Mutations in a minibinder designed against a gammaproteobacterial pseudouridine synthase

This site on pseudouridine synthase posed a mixed chemical problem. Its helices carried greasy side chains that favor burial, while its loops exposed polar groups that give up hydrogen bonds to water when covered. An 87-residue helical minibinder had to accommodate both. All structures and binding outcomes described here were computed, not measured.

Target sequence: MSDDSRQVHRVADSLLNIEIELRRLELWQEDRPAPEAFQSTQPFCIDTMTFPQWLQFVFLERMAMMVEAGEPLPSISGIAPMVEEHFRGLPQSGRQLQAALEEMDRLLTGEGQ

Starting binder: NMSKKEKQKLVKTMLAGYQFQALILMDILEEADDKEKKKLKKDFMDELEDFADEAREILEDEDDDESKELLEQIDEFVDEYKKLFNQ

Modelled complex:
């Protein structure tokens, strides 16, 4: 009941923080992408979605389902750099969103272990 | 020219993107008909094999343990899905 429960709670908190930052940045959208967009074979659905759309409709939804179902969380690392790429050359800062995804990368992989 | 750390970061990010997409595609495949399953599996495996080749080229001149372990991790990931989809 100790380390696994702690990880799940921290992951759940991190998912909430990611949503909060997407809303603060006005990147949270009401309209869901078309079903075909989810059938991408490219990383991050880069050919069919923007990275904020991928976060909202793929990453957050899938992670939340695994947390709620009590399924083992994936050991996936390296998501946070996509934030930096999305905001490259834009006047808006993604720093707080990037920090939230850096924490998620740590929680899901051996970088934090 | 990219530094070793930049190369590793790029390859790790690409791997993360494919790893998460693999999880999503497994759910989609459960709902797809046989024709759609066959197409998605083939397209995804083609992308994974291309990625493994690209990662090898990006890190080819790097002989440190971390780069070698990353390439091994990628090969294992590709092999896992190759076996899974050829059952």
């Amino acid at each position: 009941m100790s380390d696994d429960s702690r990880q799940v709670h921290r992951v759940a908190d991190s998912l909430l923080n990611i949503e909060i930052e997407l809303r603060r940045l006005e990147l949270w959208q009401e309209d869901r992408p078309a079903p075909e967009a989810f059938q991408s074979t490219q990383p991050f659905c880069i050919d069919t979605m923007t990275f904020p759309q991928w976060l909202q409709f793929v990453f957050l939804e899938r992670m939340a389902m695994m947390v709620e179902a009590g399924e083992p969380l994936p050991s996936i690392s390296g998501i946070a750099p996509m934030v930096e790429e999305h905001f490259r050359g834009l006047p808006q800062s993604g720093r707080q969103l990037q920090a939230a995804l850096e924490e998620m990368d740590r929680l899901l992989t051996g970088e934090g272990q | 020219n990219m530094s070793k750390k930049e190369k590793q970061k790029l390859v790790k990010t690409m791997l993360a993107g494919y790893q998460f997409q693999a999880l999503i595609l497994m759910d989609i495949l459960e709902e797809a008909d046989d024709k759609e399953k066959k197409k998605l599996k083939k397209d995804f495996m083609d992308e994974l094999e291309d990625f493994a080749d690209e990662a090898r080229e990006i890190l080819e001149d790097e002989d440190d343990d971390e780069s070698k372990e990353l390439l091994e991790q990628i090969d294992e990931f590709v092999d896992e899905y190759k076996k899974l989809f050829n059952q």

Each mutant was made from, and compared with, the best design so far, initially the starting binder. Residues belong to the binder unless marked as the target's.

1. M14I/Q19I/F20K altered the first helix. M14 grazed target P43, Q19 lay against target I76, and F20 nestled among target W54, V58, F59, R62, M63 and I76. Predicted binding was greatly reduced. The mutant could not be placed reliably on the target. A charged lysine in that largely hydrophobic pocket was the likeliest cause, although it was not tested alone.

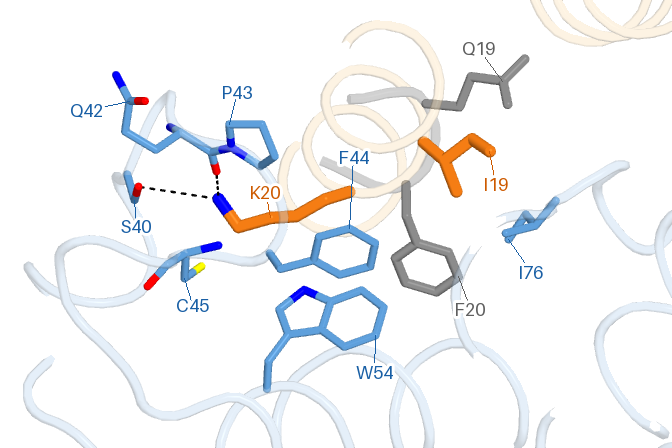
F20K and Q19I near target F44, W54 and I76, with old side chains in gray, new ones in orange and target residues in blue. The close-ups each come from a single predicted structure, whose polar contacts are dashed; the text counts only contacts that most of the models share.

2. In G17K/Y18N/E47N, the original G17 skimmed target P43 and F44, Y18 rested on target P43, and E47 contacted target T41 and hydrogen-bonded to target Q42. The combination was predicted to be strongly deleterious. No dependable complex emerged. Lysine may have crowded the loop beside position 17, and asparagine could not offer proline the flat face of a tyrosine.

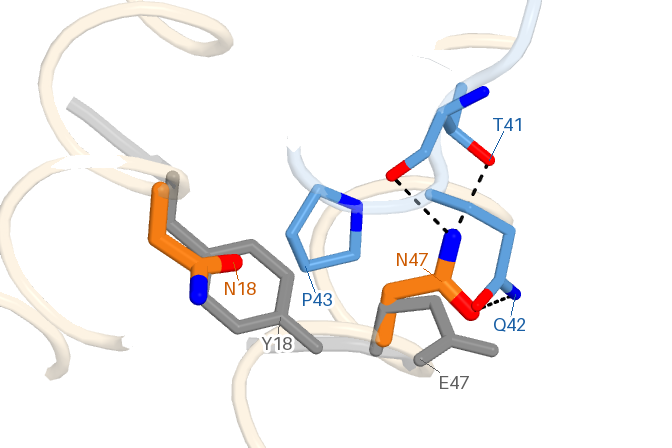
E47N and Y18N beside target T41, Q42 and P43.

3. F20W/E36D/E47N changed the pocket phenylalanine, the glutamate hydrogen-bonded to target Q39, and the glutamate beside target T41 and Q42. Predicted binding was improved, and this became the best design so far. W20 gave up target V58 but reached target M66, P74 and I79. N47 hydrogen-bonded to the side chain and backbone of target T41, while D36 made no lasting contact. The larger ring probably filled the pocket better, though N47 may have shared the credit.

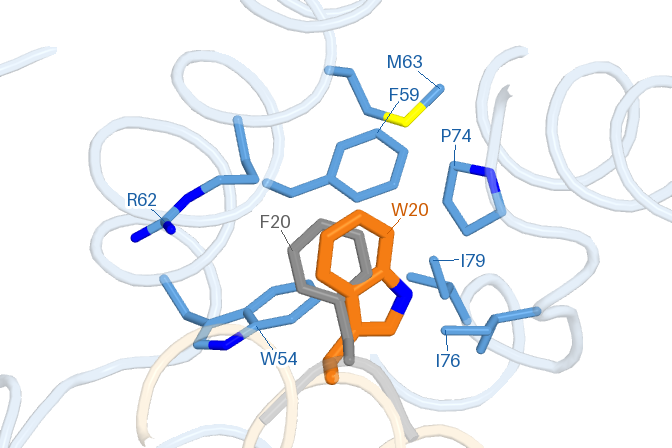
F20W among target W54, F59, R62, M63, P74, I76 and I79.

4. A16E/I28L replaced an alanine lightly touching target F44 and I76 to G78, and an isoleucine lying against target F38 and Q39. By the model, this mutant was less likely to bind. E16 hydrogen-bonded to target S77 and the backbone of target G78, but T13 lost its own bond to that backbone and its contact with target F44. L28 retained only target Q39. Glutamate may have been too large to sit beside T13.

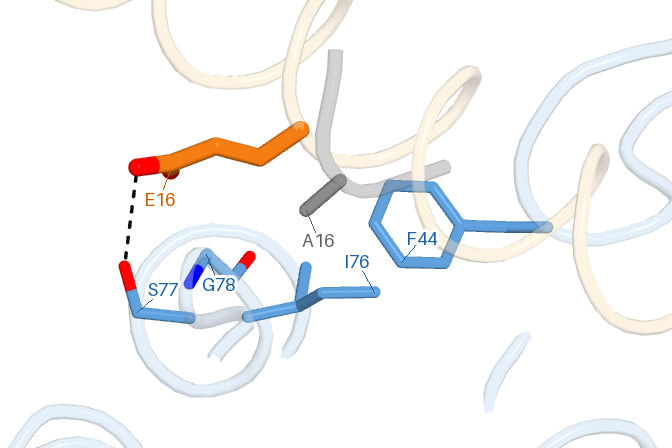
A16E next to target F44, I76, S77 and G78.

5. K12T/D43Y exchanged a lysine that brushed target S77 and an aspartate resting against target T41. Predicted binding was essentially unchanged, and the mutations were not kept. T12 only skimmed target I76 to G78, and Y43 still met target T41. Both positions seemed peripheral enough to accept these replacements.

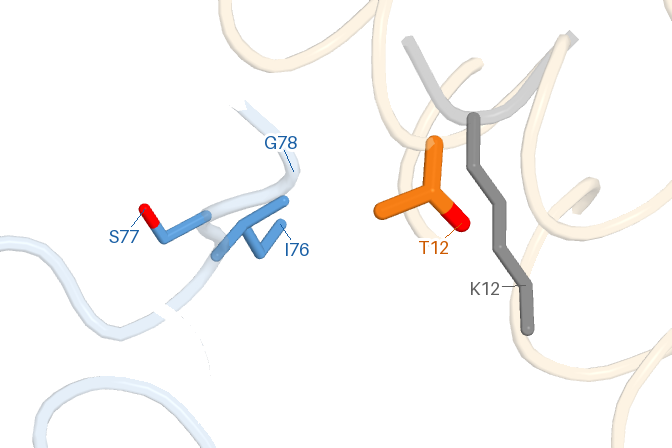
K12T alongside target I76, S77 and G78.

6. M14Y/G17Y introduced tyrosines where methionine lay against target P43 and glycine grazed target P43 and F44. Predicted binding fell sharply. The model found no credible bound arrangement. As with mutant 2, a large side chain at position 17 may have kept the helix from approaching the loop.

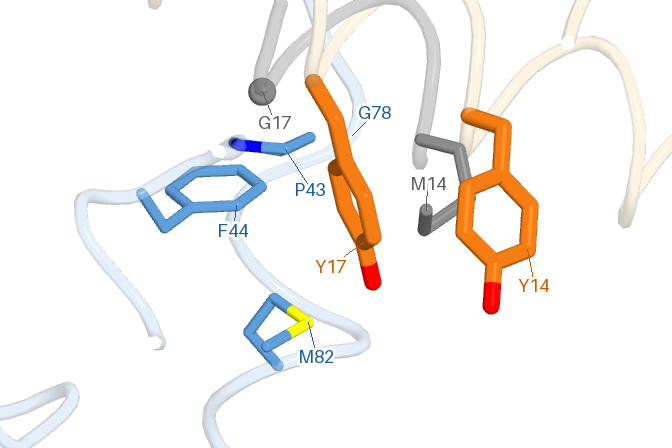
G17Y and M14Y near target P43, F44, G78 and M82.

7. K12F/L23K/D27E changed K12, marginally in contact with target S77; L23, at the fringe of target R62 and I76; and D27, salt-bridged to target R62. The set was predicted to be deleterious. F12 settled against target S77 and G78, E27 kept the salt bridge, and K23 grazed target M66 and I76. The contacts did not explain the decline, though a lysine near target R62 could have been repelled.

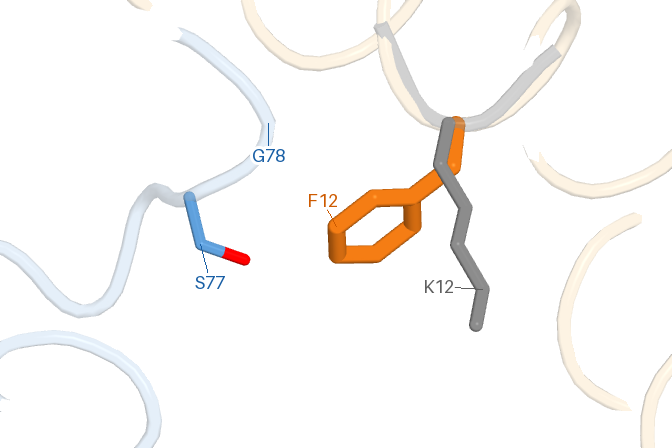
K12F beside target S77 and G78.

8. L23M/I24R replaced the same fringe leucine and an isoleucine seated against target V58. The model rated this mutant much less likely to bind. M23 remained marginal, while R24 contacted target F38 in place of target V58. Q21 lost its packing against target S40, and I28 lost target F38. Arginine probably suited this hydrophobic patch poorly and disturbed its neighbors.

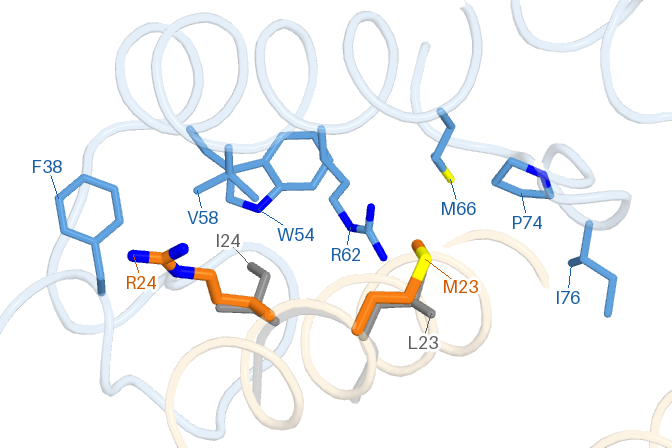
I24R and L23M near target F38, W54, V58, R62 and M66.

9. Q21I/F44S removed a glutamine that touched target S40 and T41 and hydrogen-bonded to the former's backbone, along with a phenylalanine against target T41. The pair was predicted to be about neutral and was not carried forward. I21 lay along target T41, Q42 and P43, and S44 still reached target T41. The new packing may have offset the lost hydrogen bond in this setting.

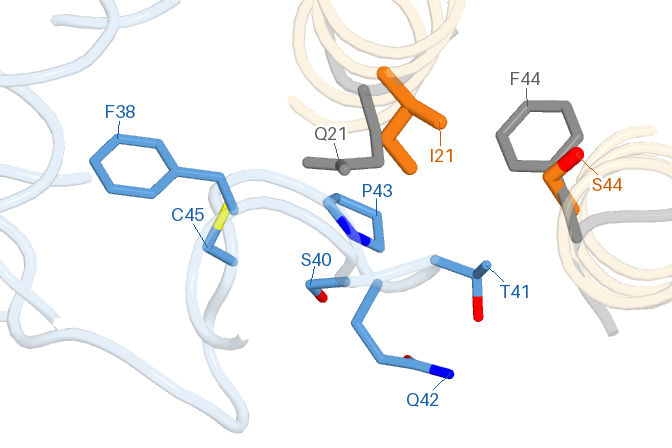
Q21I and F44S by target S40, T41, Q42 and P43.

10. I28F/F44Y enlarged the residue against target F38 and Q39 and added a hydroxyl to the ring against target T41. Predicted binding hardly changed, so the best design so far stood. F28 kept only target Q39, which L25 now also touched, and Y44 stayed on target T41. The extra bulk apparently found no hollow to fill.

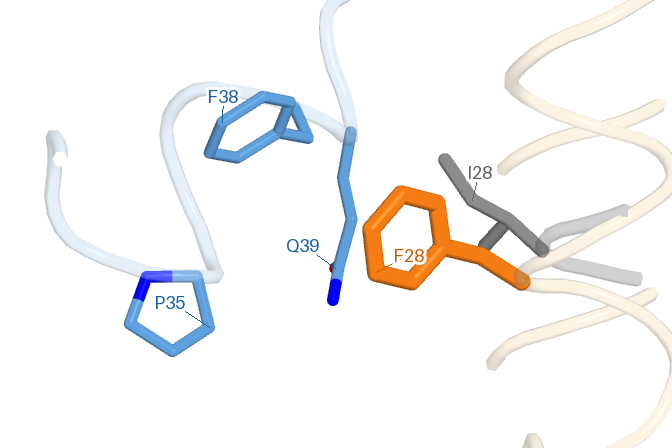
I28F near target P35, F38 and Q39.

11. W20F/Q21H/D43Q restored the original pocket residue and changed the glutamine bonded to target S40 and the aspartate against target T41. A large reduction in binding was predicted. H21 and Q43 preserved their predecessors' contacts, whereas F20 did not reach target R62, M63, M66 or I76. This suggested poorer filling of the pocket, consistent with mutant 3, although neither mutant isolated position 20.

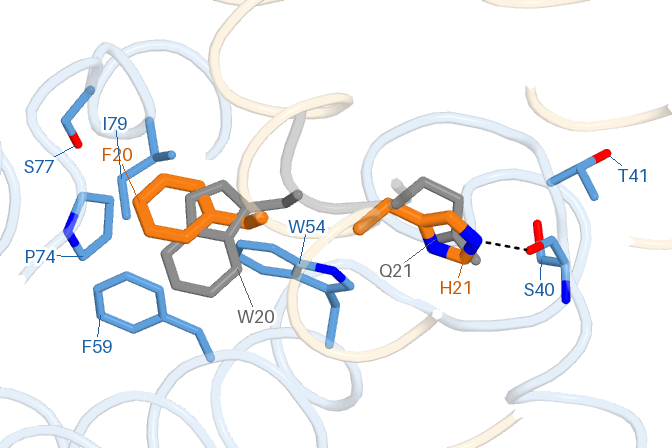
W20F and Q21H with target S40, T41, W54, F59, P74 and I79.

12. T13S/Q21E/L23Q altered T13, which lay against target F44 and M82 and bonded to the backbone of target G78, together with Q21, beside target S40 and T41, and the fringe L23. These changes were predicted to be highly deleterious. S13 kept the hydrogen bond but lost both hydrophobic contacts, presumably for want of threonine's methyl group. E21, whose carboxylate cannot donate a hydrogen bond, lost target S40. Q23 remained peripheral.

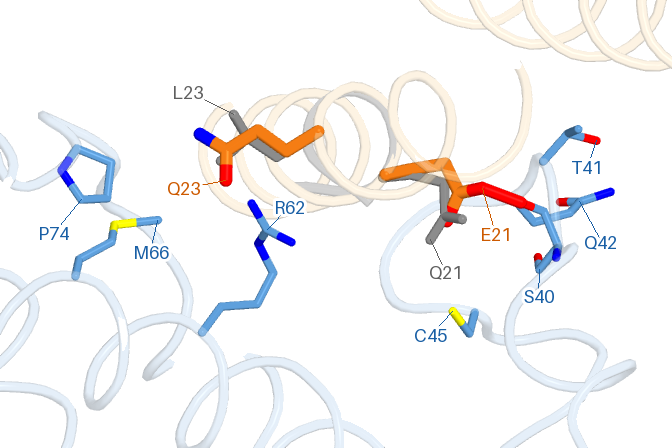
Q21E and L23Q near target S40, T41, R62, M66 and P74.

13. A16S/D36K changed the alanine skimming target F44 and I76 to G78, and an aspartate with no stable target partner. This mutant was more likely to bind, by the model, and became the best design so far. S16 met target S77 and hydrogen-bonded to the backbone of target G78, with T13 keeping its own bond there. K36 hydrogen-bonded to target Q39. Serine was probably small enough to fit where glutamate had intruded, and lysine long enough to span a gap that aspartate could not. Either or both could have supplied the gain.

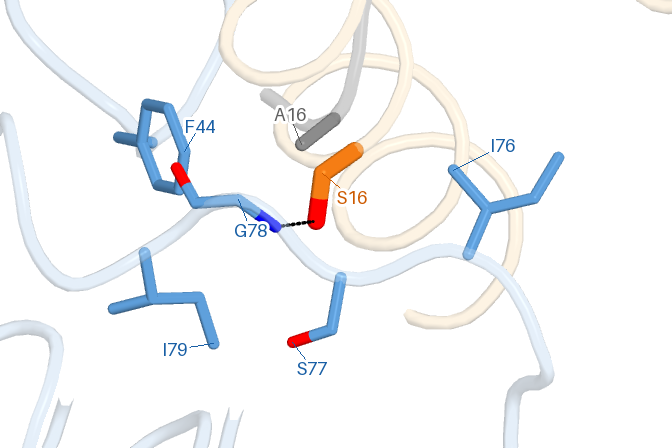
A16S beside target F44, I76, S77, G78 and I79.

14. G17S/L25F/L40F enlarged three residues that made only glancing contacts: G17 with target P43 and F44, L25 with target S40, and L40 with target Q39 and T41. Predicted binding dropped steeply. S17 pressed against target P43 and F44, F25 found no steady partner, and F40 met target T41. Q21's hydrogen bonding shifted away from the backbone of target F38 toward that of target T41 and Q42. Even serine may have been too large at position 17, though the phenylalanines could also have contributed.

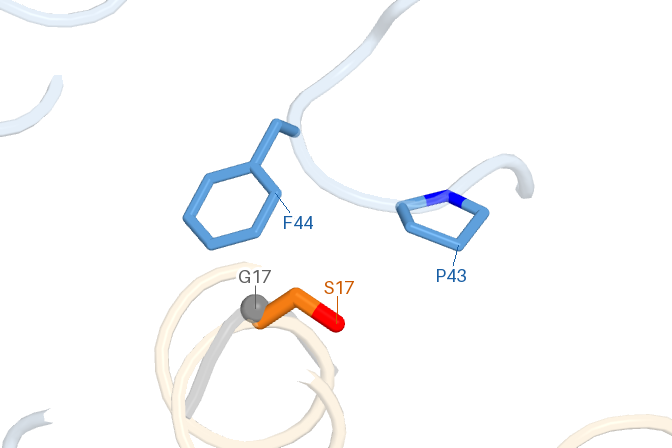
G17S next to target P43 and F44.

15. L25Y/D43L/F44N replaced the leucine grazing target S40 and two residues resting against target T41. Predicted binding was reduced. L43 and N44 still touched target T41, but Y25 had no persistent contact, and Q21 lost its bond to target F38 and its packing against target S40. Mutant 14 showed the same losses, so a ring at position 25 may have unsettled this edge of the interface.

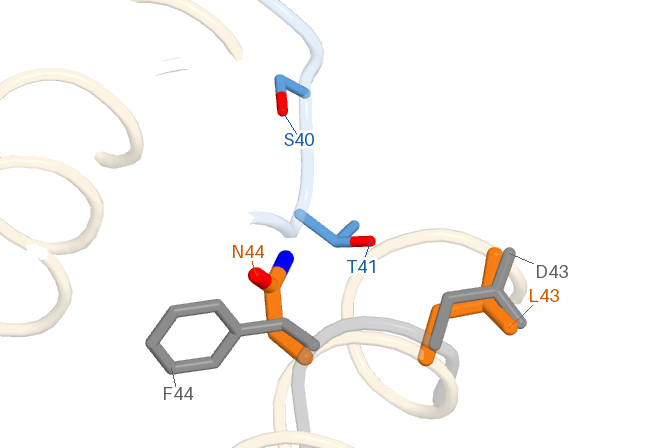
F44N and D43L beside target S40 and T41.

16. S16L/I28V/L40W changed the serine bonded to target G78, the isoleucine against target F38 and Q39, and the leucine near target Q39 and T41. The model predicted a deleterious effect. L16 spread across target F44, S75, I76, G78 and I79, V28 kept its partners, and W40 bonded to the backbone of target Q39. However, both hydrogen bonds to target G78 disappeared, and W20 lost target M66. Like glutamate, leucine seemed too bulky at position 16.

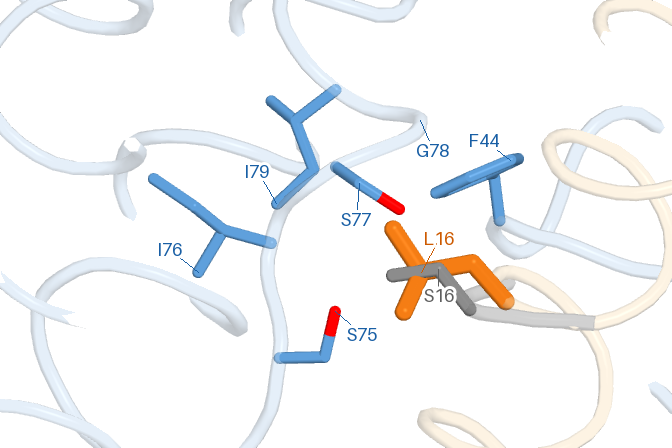
S16L among target F44, S75, I76, S77, G78 and I79.

17. Q21I/D43W replaced the glutamine now bonded to the backbones of target F38 and S40, and the aspartate against target T41. By the model, binding became far less likely. I21 lay along target T41 to P43 without those bonds, W43 met target T41, and I28 and F44 lost target F38 and T41, respectively. Since Q21I had been tolerated in mutant 9, the cause may have been the bulky tryptophan or a greater reliance on Q21 in this background.

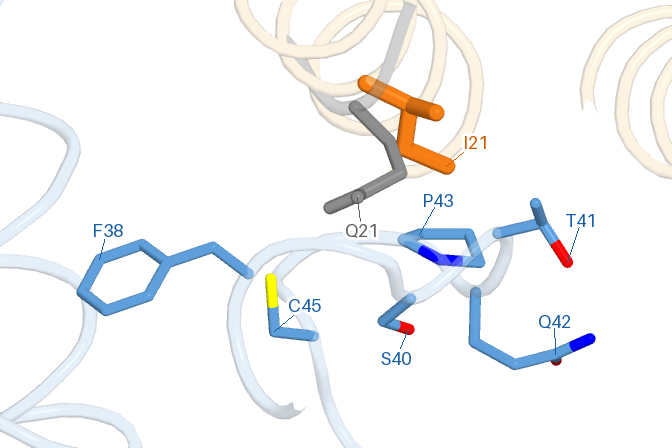
Q21I near target F38, S40, T41, Q42 and P43.

18. L25Y/K36E changed the leucine at the edge of target S40 and the lysine bonded to target Q39. The result was reduced predicted binding. Y25 lay against target Q39 and S40 and bonded to the former's backbone, but E36 had no steady contact, and Q21 and D43 lost their packing against target T41. Glutamate had reached target Q39 in the starting binder, so the ring at position 25 may have mattered as much as the charge reversal.

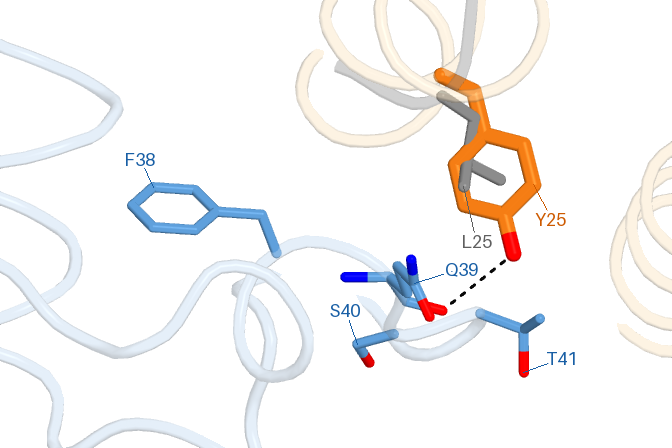
L25Y beside target F38, Q39, S40 and T41.

The best design overall was mutant 13, which carried A16S/F20W/E36K/E47N relative to the starting binder. Its predicted binding was greatly improved over the start, and its interface was modelled with confidence.

Final binder: NMSKKEKQKLVKTMLSGYQWQALILMDILEEADDKKKKKLKKDFMDNLEDFADEAREILEDEDDDESKELLEQIDEFVDEYKKLFNQ

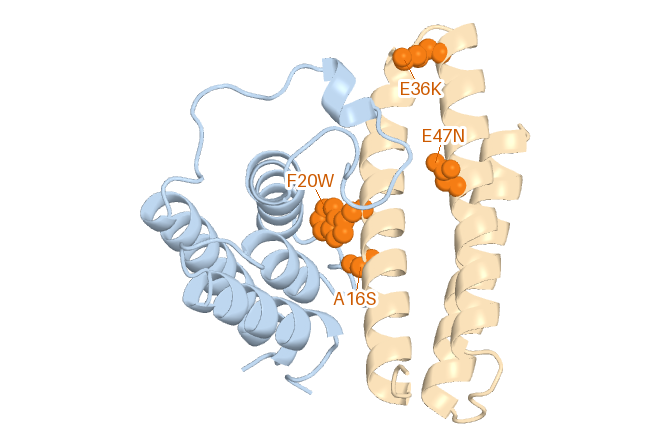
The final complex, with the target in pale blue, the binder in pale orange and side chains that differ from the start as orange spheres.

Because mutations were always combined, the preferences of single positions remain inferences. The predictions favored a hydrophobic anchor on the first helix: tryptophan at position 20 among target W54, F59, R62, M63, M66 and P74, supported by I24 against target V58 and a D27 salt bridge to target R62. Near the loops they favored small residues, with glycine at 17 facing target P43 and F44, and T13 and S16 bonding to the backbone of target G78. Along target F38 to T41 they favored hydrogen-bond donors at Q21, K36 and N47, with I28 providing hydrophobic contact. Positions 12, 43 and 44 tolerated some substitutions. The predictions disfavored designs with a charge at 20, 21 or 24, any side chain at 17, a bulky residue at 16, a ring at 25 or a replacement for L23. Added contacts often failed to improve predicted binding when existing loop hydrogen bonds were lost alongside them.